Q: An arginine sits among tyrosines on the strands of this target, a YdhG-like domain-containing protein. What suits such a site?

The target sequence: MKEKRGAGMYISAEEIEDYIAQSPDPQLLRQVTQLVGTVFPEEDLRYFDNGRTFSALAVGSNPHPSPGYEEAGMLNISAQKNYVALYFYGSNVALQERFPKLAIGRGCLRIKNQKFFVKYAEDIRESLKMLSDDKPHDMRD

The starting minibinder, 64 residues long: MEEEEGESEEERFERVKREIKEFVYEVAGEELSEEELEETADALYMLWAMYGFTLSEVKRLFLQ

A model of the two together, with the target as the first chain:
Amino acid sequence: MKEKRGAGMYISAEEIEDYIAQSPDPQLLRQVTQLVGTVFPEEDLRYFDNGRTFSALAVGSNPHPSPGYEEAGMLNISAQKNYVALYFYGSNVALQERFPKLAIGRGCLRIKNQKFFVKYAEDIRESLKMLSDDKPHDMRD
Amino acid sequence: MEEEEGESEEERFERVKREIKEFVYEVAGEELSEEELEETADALYMLWAMYGFTLSEVKRLFLQ
Repeated sequence: MKEKRGAGMYISAEEIEDYIAQSPDPQLLRQVTQLVGTVFPEEDLRYFDNGRTFSALAVGSNPHPSPGYEEAGMLNISAQKNYVALYFYGSNVALQERFPKLAIGRGCLRIKNQKFFVKYAEDIRESLKMLSDDKPHDMRD
Repeated sequence: MEEEEGESEEERFERVKREIKEFVYEVAGEELSEEELEETADALYMLWAMYGFTLSEVKRLFLQ
């Protein structure tokens, strides 16, 4: 069973810095987290852990929570084995236009490495600003 | 969300994760690399798991 590459990764951490330190690419995760911090209030950033299968650095309120995810954010920065994932509630047209292949799911952006991050950092920041300034469109219409 | 009789929550979550992966491969398997397919399936699964989307809603969103 070696076909779990790219599958979800669960990190059990005590808080934000411990989560970053345990991640596969702490430098990338820290940079992405810092970028998010230029858009969202830093005091809103928190460590979220569902206790079993998922953890992330969460920002904002979960507008339509599933059981066990009430404390996840409108935006979640999740360390995965091969990338940093941004999971978010809402449809973001600018993000979809910029990353059509990678954002097919309408609620996720995958930041695979430092090269990708540097190339698209400003586009990512602008997309996050649109998400934070506007109420996310309900993708369930 | 569909439930099967006698299925634990953990078993349901793994079944839904598998169903979403199969759906993504069926729809986009000729367009995306295996890595892209796995990443897409993970993203859609998290919409179901985290934000209360039904399986039908997740599939509809992907097909848009």

A: The binder meets it mainly through its second helix, with help from the following loop and third helix. All structures, and the effect of every change, are inferred by computation rather than measured.

Q: If lysine in place of Glu39 and glycine in place of Ala49 go into the binder, is the complex more or less stable? Glu39 touches target Tyr83 and forms a salt bridge with target Arg110; Ala49's backbone hydrogen-bonds to target Ser66.

A: Far less stable, by prediction, with no reliable pose. Lysine may repel Arg110, while glycine may loosen the helix. The start remains the reference, the best design so far, on which each variant is built.

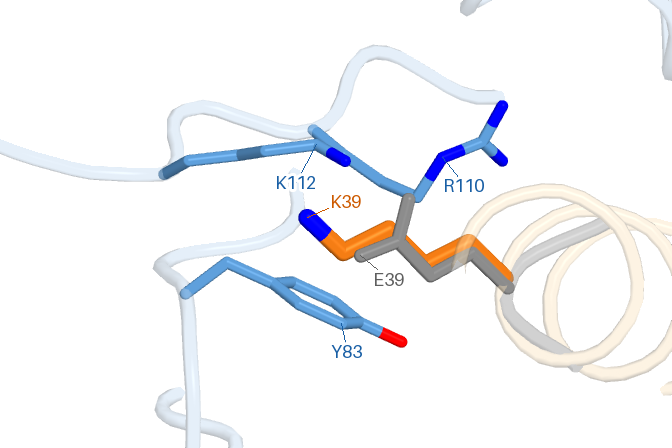
Lysine (orange) in place of Glu39 (gray), overlaid on the earlier pose near target Tyr83 and Arg110 (blue). These views use one predicted model apiece and draw its polar contacts as dashes; some don't hold up in repeat predictions, and the text doesn't count them.

Q: Does affinity improve with aspartate in place of Tyr51 and phenylalanine in place of Leu61? Tyr51 lies against target Asn62, Phe88 and Tyr89, and Leu61 against target Met139.

A: No, predicted affinity drops sharply, and the binder's placement is uncertain. Putting a charge in an aromatic pocket is probably costly, though either change could be responsible.

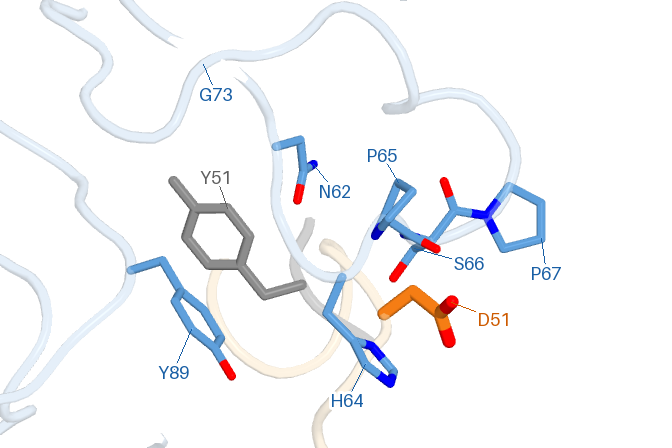
Aspartate in place of Tyr51, overlaid on the earlier pose near target Asn62 and Tyr89.

Q: Which way does phenylalanine in place of Ala43 shift affinity? This second-helix alanine touches target Cys108.

A: Downward, in the prediction, and no dependable pose emerges. The ring is probably too bulky here.

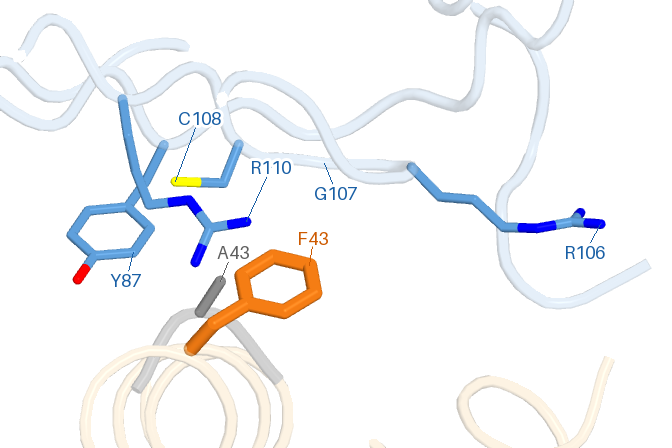
Phenylalanine in place of Ala43, with target Tyr87, Cys108 and Arg110.

Q: Gain, loss or no change from tyrosine in place of Phe62, a third-helix residue without lasting target contact?

A: A predicted gain, so this variant becomes the reference. Tyr62 has no consistent partner either. Binder Glu36 now meets target Leu102, and binder Ala49 target Tyr69, but the hydroxyl's role is unexplained.

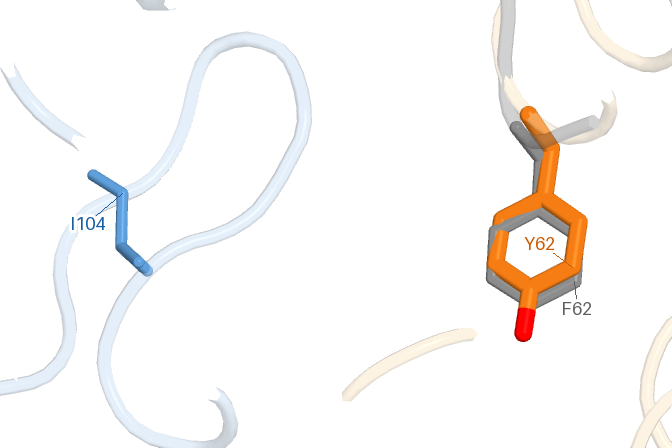
Tyrosine in place of Phe62, with target Ile104.

Q: Is the complex more or less stable with arginine in place of Glu39, which still pairs with target Arg110?

A: Far less stable as modelled, with no credible pose. This lone change supports the idea that a positive charge here repels Arg110.

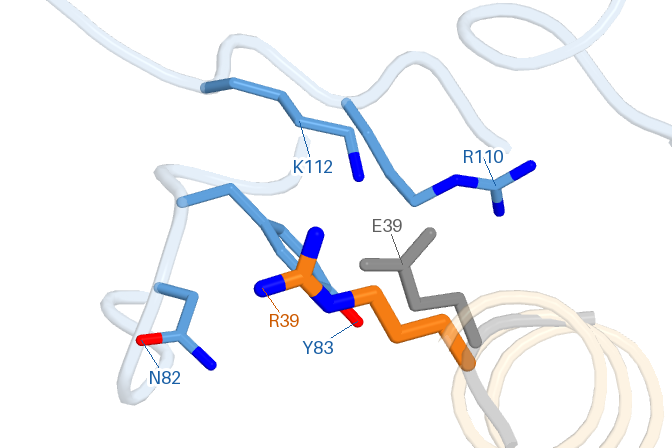
Arginine in place of Glu39, overlaid on the earlier pose near target Tyr83 and Arg110.

Q: Do aspartate in place of Ala43 and phenylalanine in place of Tyr51 improve affinity? Ala43 touches target Cys108; Tyr51's hydroxyl hydrogen-bonds to target Gly73, Met74 and Asn76.

A: Yes, predicted affinity improves, and both are kept. Asp43 hydrogen-bonds to target Tyr83 and Tyr87 and takes over the Arg110 salt bridge from binder Glu39, which joins binder Glu35 in bonding to target Asn82. Phe51 loses the hydroxyl's bonds but stays in the pocket. The new polar network may explain the gain, though neither change is isolated.

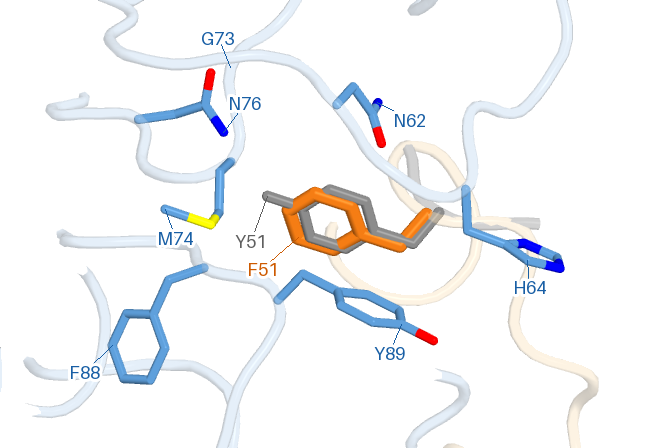
Phenylalanine in place of Tyr51, with target Asn62, Phe88 and Tyr89.

Q: Where does affinity go with tyrosine in place of both Asp43 and Ala49? Asp43 holds that network, and Ala49 meets target Ser66 and Tyr69.

A: Steeply downward, by prediction, leaving no trustworthy pose. Tyr43 removes the charge and probably crowds the site, as phenylalanine seems to; Tyr49 may contribute.

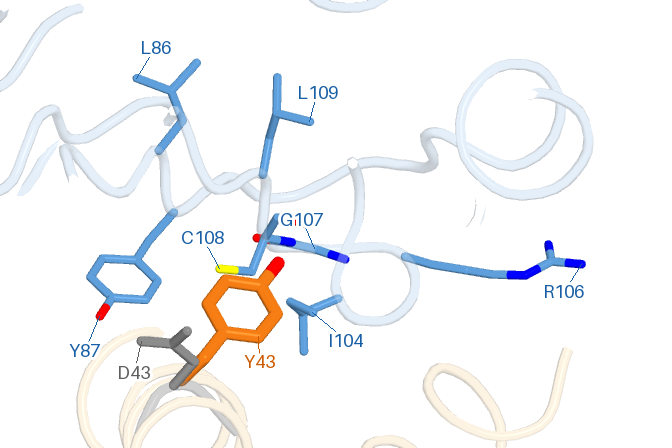
Tyrosine in place of Asp43, overlaid on the earlier pose near target Tyr87 and Cys108.

Q: Gain, loss or no change from glutamine in place of Glu14 and arginine in place of Ala49? Glu14, on the first helix, has no regular target partner; Ala49 rests on target Tyr69.

A: Essentially no predicted change, so the reference stays. Arg49 keeps alanine's contacts and bonds to the backbone of target Pro67, perhaps too weakly to repay ordering a long side chain.

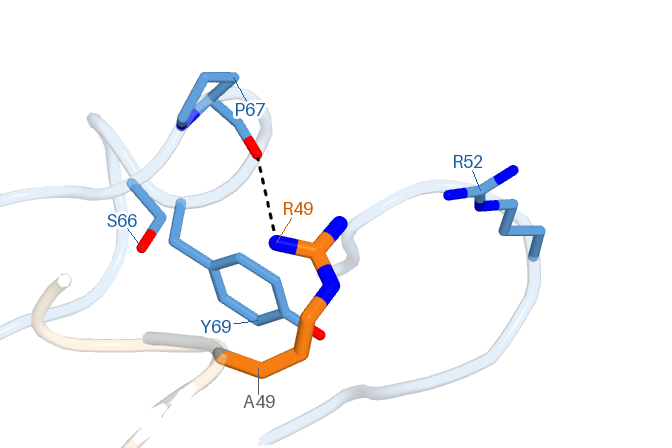
Arginine in place of Ala49, with target Ser66, Pro67 and Tyr69.

Q: With tryptophan in place of Lys21 and arginine in place of Leu61, is the complex more or less stable? Lys21 lacks a firm target contact; Leu61 shares a backbone hydrogen bond with target Arg106.

A: Much less stable, as computed. Trp21 remains unengaged, while Arg61 bonds to the backbones of target Gly90 and Arg106. A positive charge against Arg106, or the lost bonds to target Asn82, may outweigh those additions.

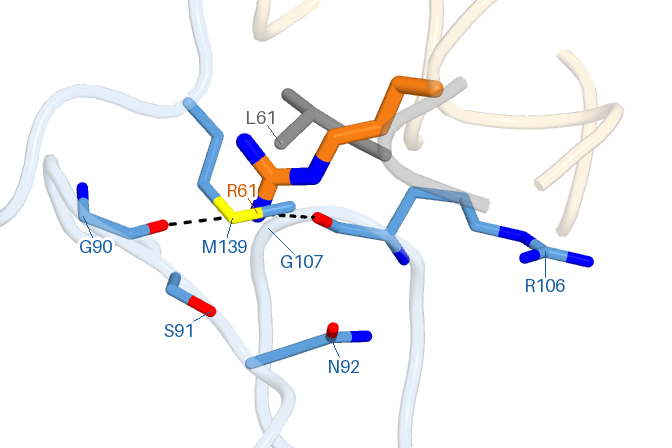
Arginine in place of Leu61, with target Gly90, Arg106 and Met139.

Q: Does histidine in place of both Glu35 and Tyr62 improve affinity? Glu35 bonds to target Asn82, and Tyr62 by now leans on target Ile104.

A: No, predicted affinity drops. The binder shifts, His35 has no partner, and His62 only grazes target Arg106. Either lost contact could matter.

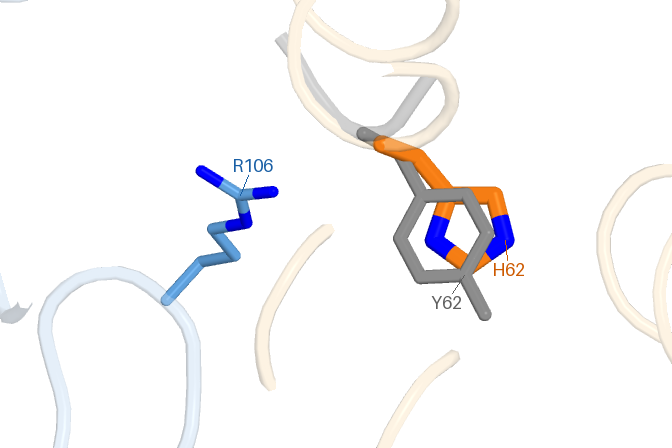
Histidine in place of Tyr62 near target Arg106, with the old binder overlaid on the new pose.

Q: In which direction does alanine in place of Lys17 move affinity? This first-helix lysine touches target Gly6.

A: Downward, by prediction. Alanine scarcely reaches Gly6, and the bonds to target Asn82 disappear, so the longer side chain may help seat the binder.

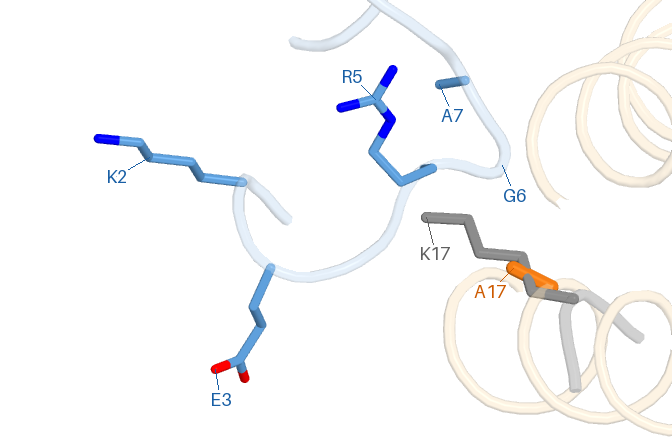
Alanine in place of Lys17, with target Glu3 and Gly6.

Q: Gain, loss or neither from arginine in place of Glu14 and glutamate in place of Asp43? Only Asp43 engages the target, at Tyr83, Tyr87, Cys108 and Arg110.

A: Neither, as predicted, and the reference stands. Glu43 gives up the tyrosine bonds but keeps the salt bridge and reaches the backbone of target Arg106. Charge may matter more here than exact length.

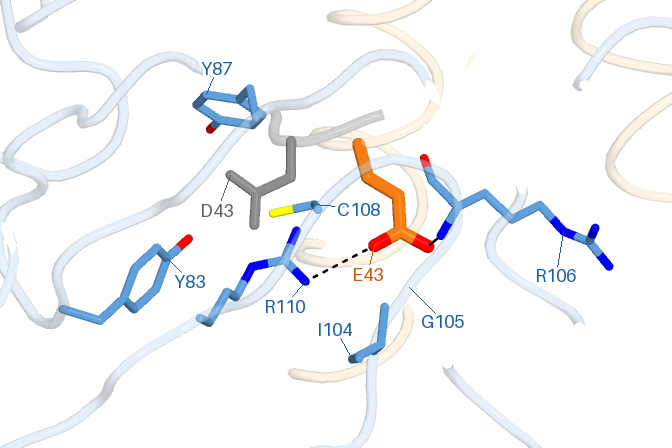
Glutamate in place of Asp43, with target Arg106 and Arg110.

Q: Would tyrosine in place of Glu39 and glutamine in place of Asp42 make the complex more or less stable? Glu39 contacts target Asn82, Tyr83 and Arg110; Asp42 just brushes target Gly6 and Gly8.

A: About equally stable in the prediction, so neither is kept. Tyr39 retains those partners, and Gln42 settles against Gly8. With Asp43 supplying the salt bridge, position 39 apparently needs no charge.

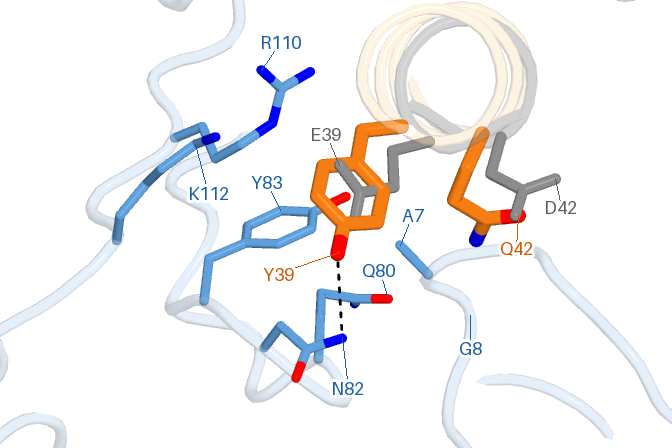
Tyrosine in place of Glu39 and glutamine in place of Asp42, with target Gly8, Asn82, Tyr83 and Arg110.

Q: Is affinity improved by glutamine in place of Glu9 and histidine in place of Met46? Glu9 has no persistent target contact; Met46 lies against target Phe54, Tyr69 and Tyr87.

A: Yes, predicted affinity improves, and both enter the reference. His46 sits against Phe54 and Tyr87, Gln9 skims target Pro67, and binder Gly52 gains a backbone bond to target His64. A flat ring may suit these aromatic neighbours, but the credit cannot be divided.

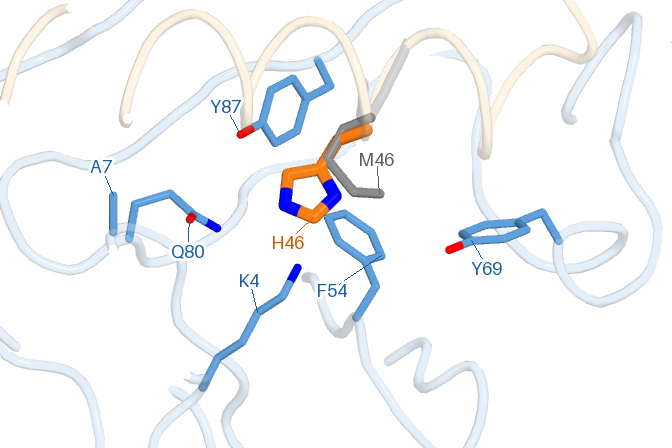
Histidine in place of Met46, with target Phe54, Tyr69 and Tyr87.

Q: Which way does affinity move with valine in place of Ala49, beside target Ser66 and Tyr69?

A: Downward, as modelled. Valine keeps both contacts, but the new Gly52 bond is lost. Since arginine seems tolerated, branching close to the helix backbone is a likelier cause than size.

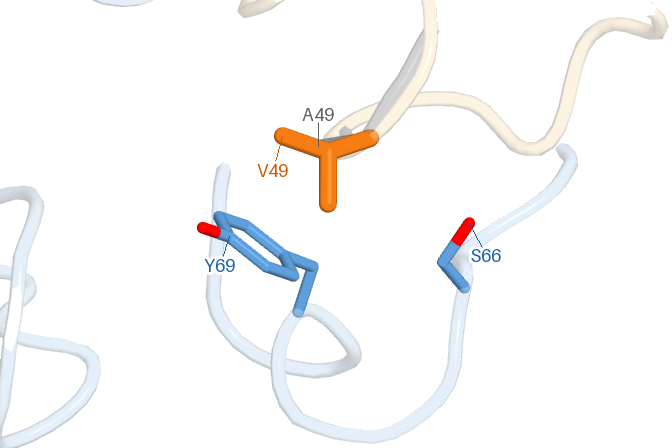
Valine in place of Ala49, with target Ser66 and Tyr69.

Q: Gain, loss or no change from leucine in place of Glu39 and isoleucine in place of His46? Glu39 meets target Asn82 and Tyr83, and His46 target Phe54 and Tyr87.

A: A predicted loss. Leu39 rests on target Arg110 and makes no bond to Asn82, Ile46 misses Phe54, and binder Asp43 loses its bond to Tyr83. Both polar and aromatic contacts seem to suffer.

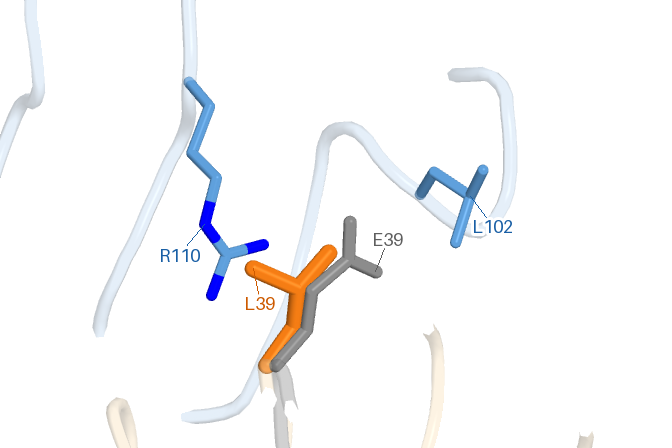
Leucine in place of Glu39 near target Leu102 and Arg110, with the old binder overlaid on the new pose.

Q: Is the complex more or less stable with aspartate in place of Glu39, again beside target Asn82 and Tyr83, and phenylalanine in place of the unengaged Tyr45?

A: About equally stable, by prediction, so the reference holds. Asp39 touches Tyr83 without bonding to Asn82, suggesting that bond is dispensable while binder Glu35 keeps its own.

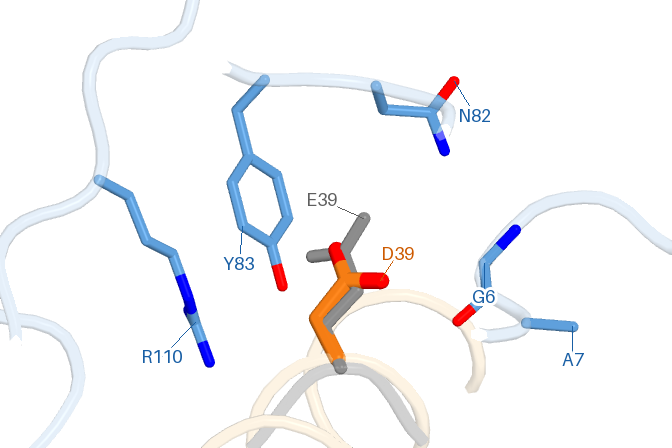
Aspartate in place of Glu39, with target Asn82 and Tyr83.

Q: Do leucine in place of Met50 and aspartate in place of Glu57 improve affinity? Met50 nestles among target Phe54, Tyr69, Asn76 and Tyr87; third-helix Glu57 forms a salt bridge with target Arg140.

A: Yes, predicted affinity improves, and both are kept. Leu50 has the same partners, Asp57 loses the bridge and lies near the like-charged target Asp141, and binder Arg60 gains a bond to target Met139's backbone. Less flexible leucine may fill the pocket at lower cost, but the contacts do not clearly explain the gain.

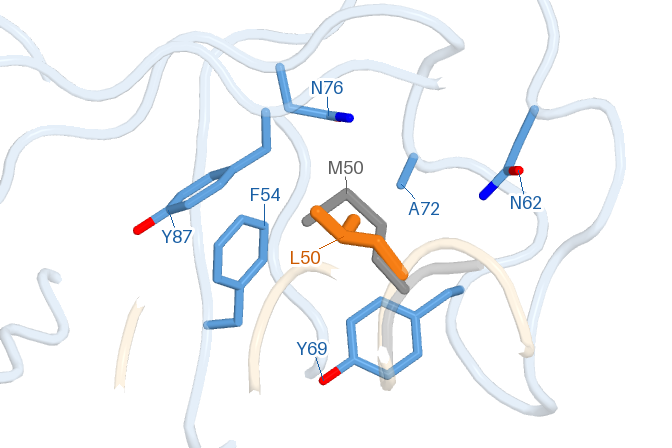
Leucine in place of Met50, with target Phe54, Tyr69, Asn76 and Tyr87.

Q: Which design is best overall?

A: This last variant, predicted to be far better than the start, with a confidently modelled interface. It carries Gln9, Asp43, His46, Leu50, Phe51, Asp57 and Tyr62.

Its sequence: MEEEEGESQEERFERVKREIKEFVYEVAGEELSEEELEETADDLYHLWALFGFTLSDVKRLYLQ

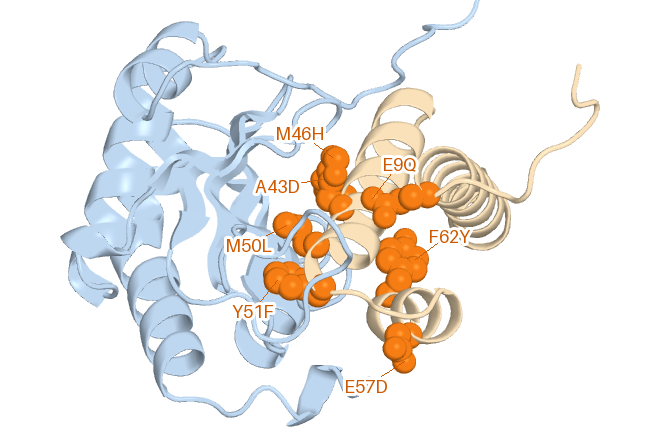
The final complex, with the target pale blue, the binder pale orange and side chains that differ from the start as orange spheres.

Q: What does this target want from a binder?

A: The predictions favor a second helix with an acid at 43, facing target Arg110, Tyr83 and Tyr87, and hydrogen-bonding groups at 35 and 39 near target Asn82. Further along, they favor histidine at 46, leucine at 50 and phenylalanine at 51 against the target's aromatic rings, though these and Asp43 each arrive alongside another change. Alanine at 49, lysine at 17, leucine at 61 and tyrosine at 62 support the interface. They disfavor positive charge at 39, large rings at 43 and valine at 49, and, less certainly, aspartate at 51 and arginine at 61.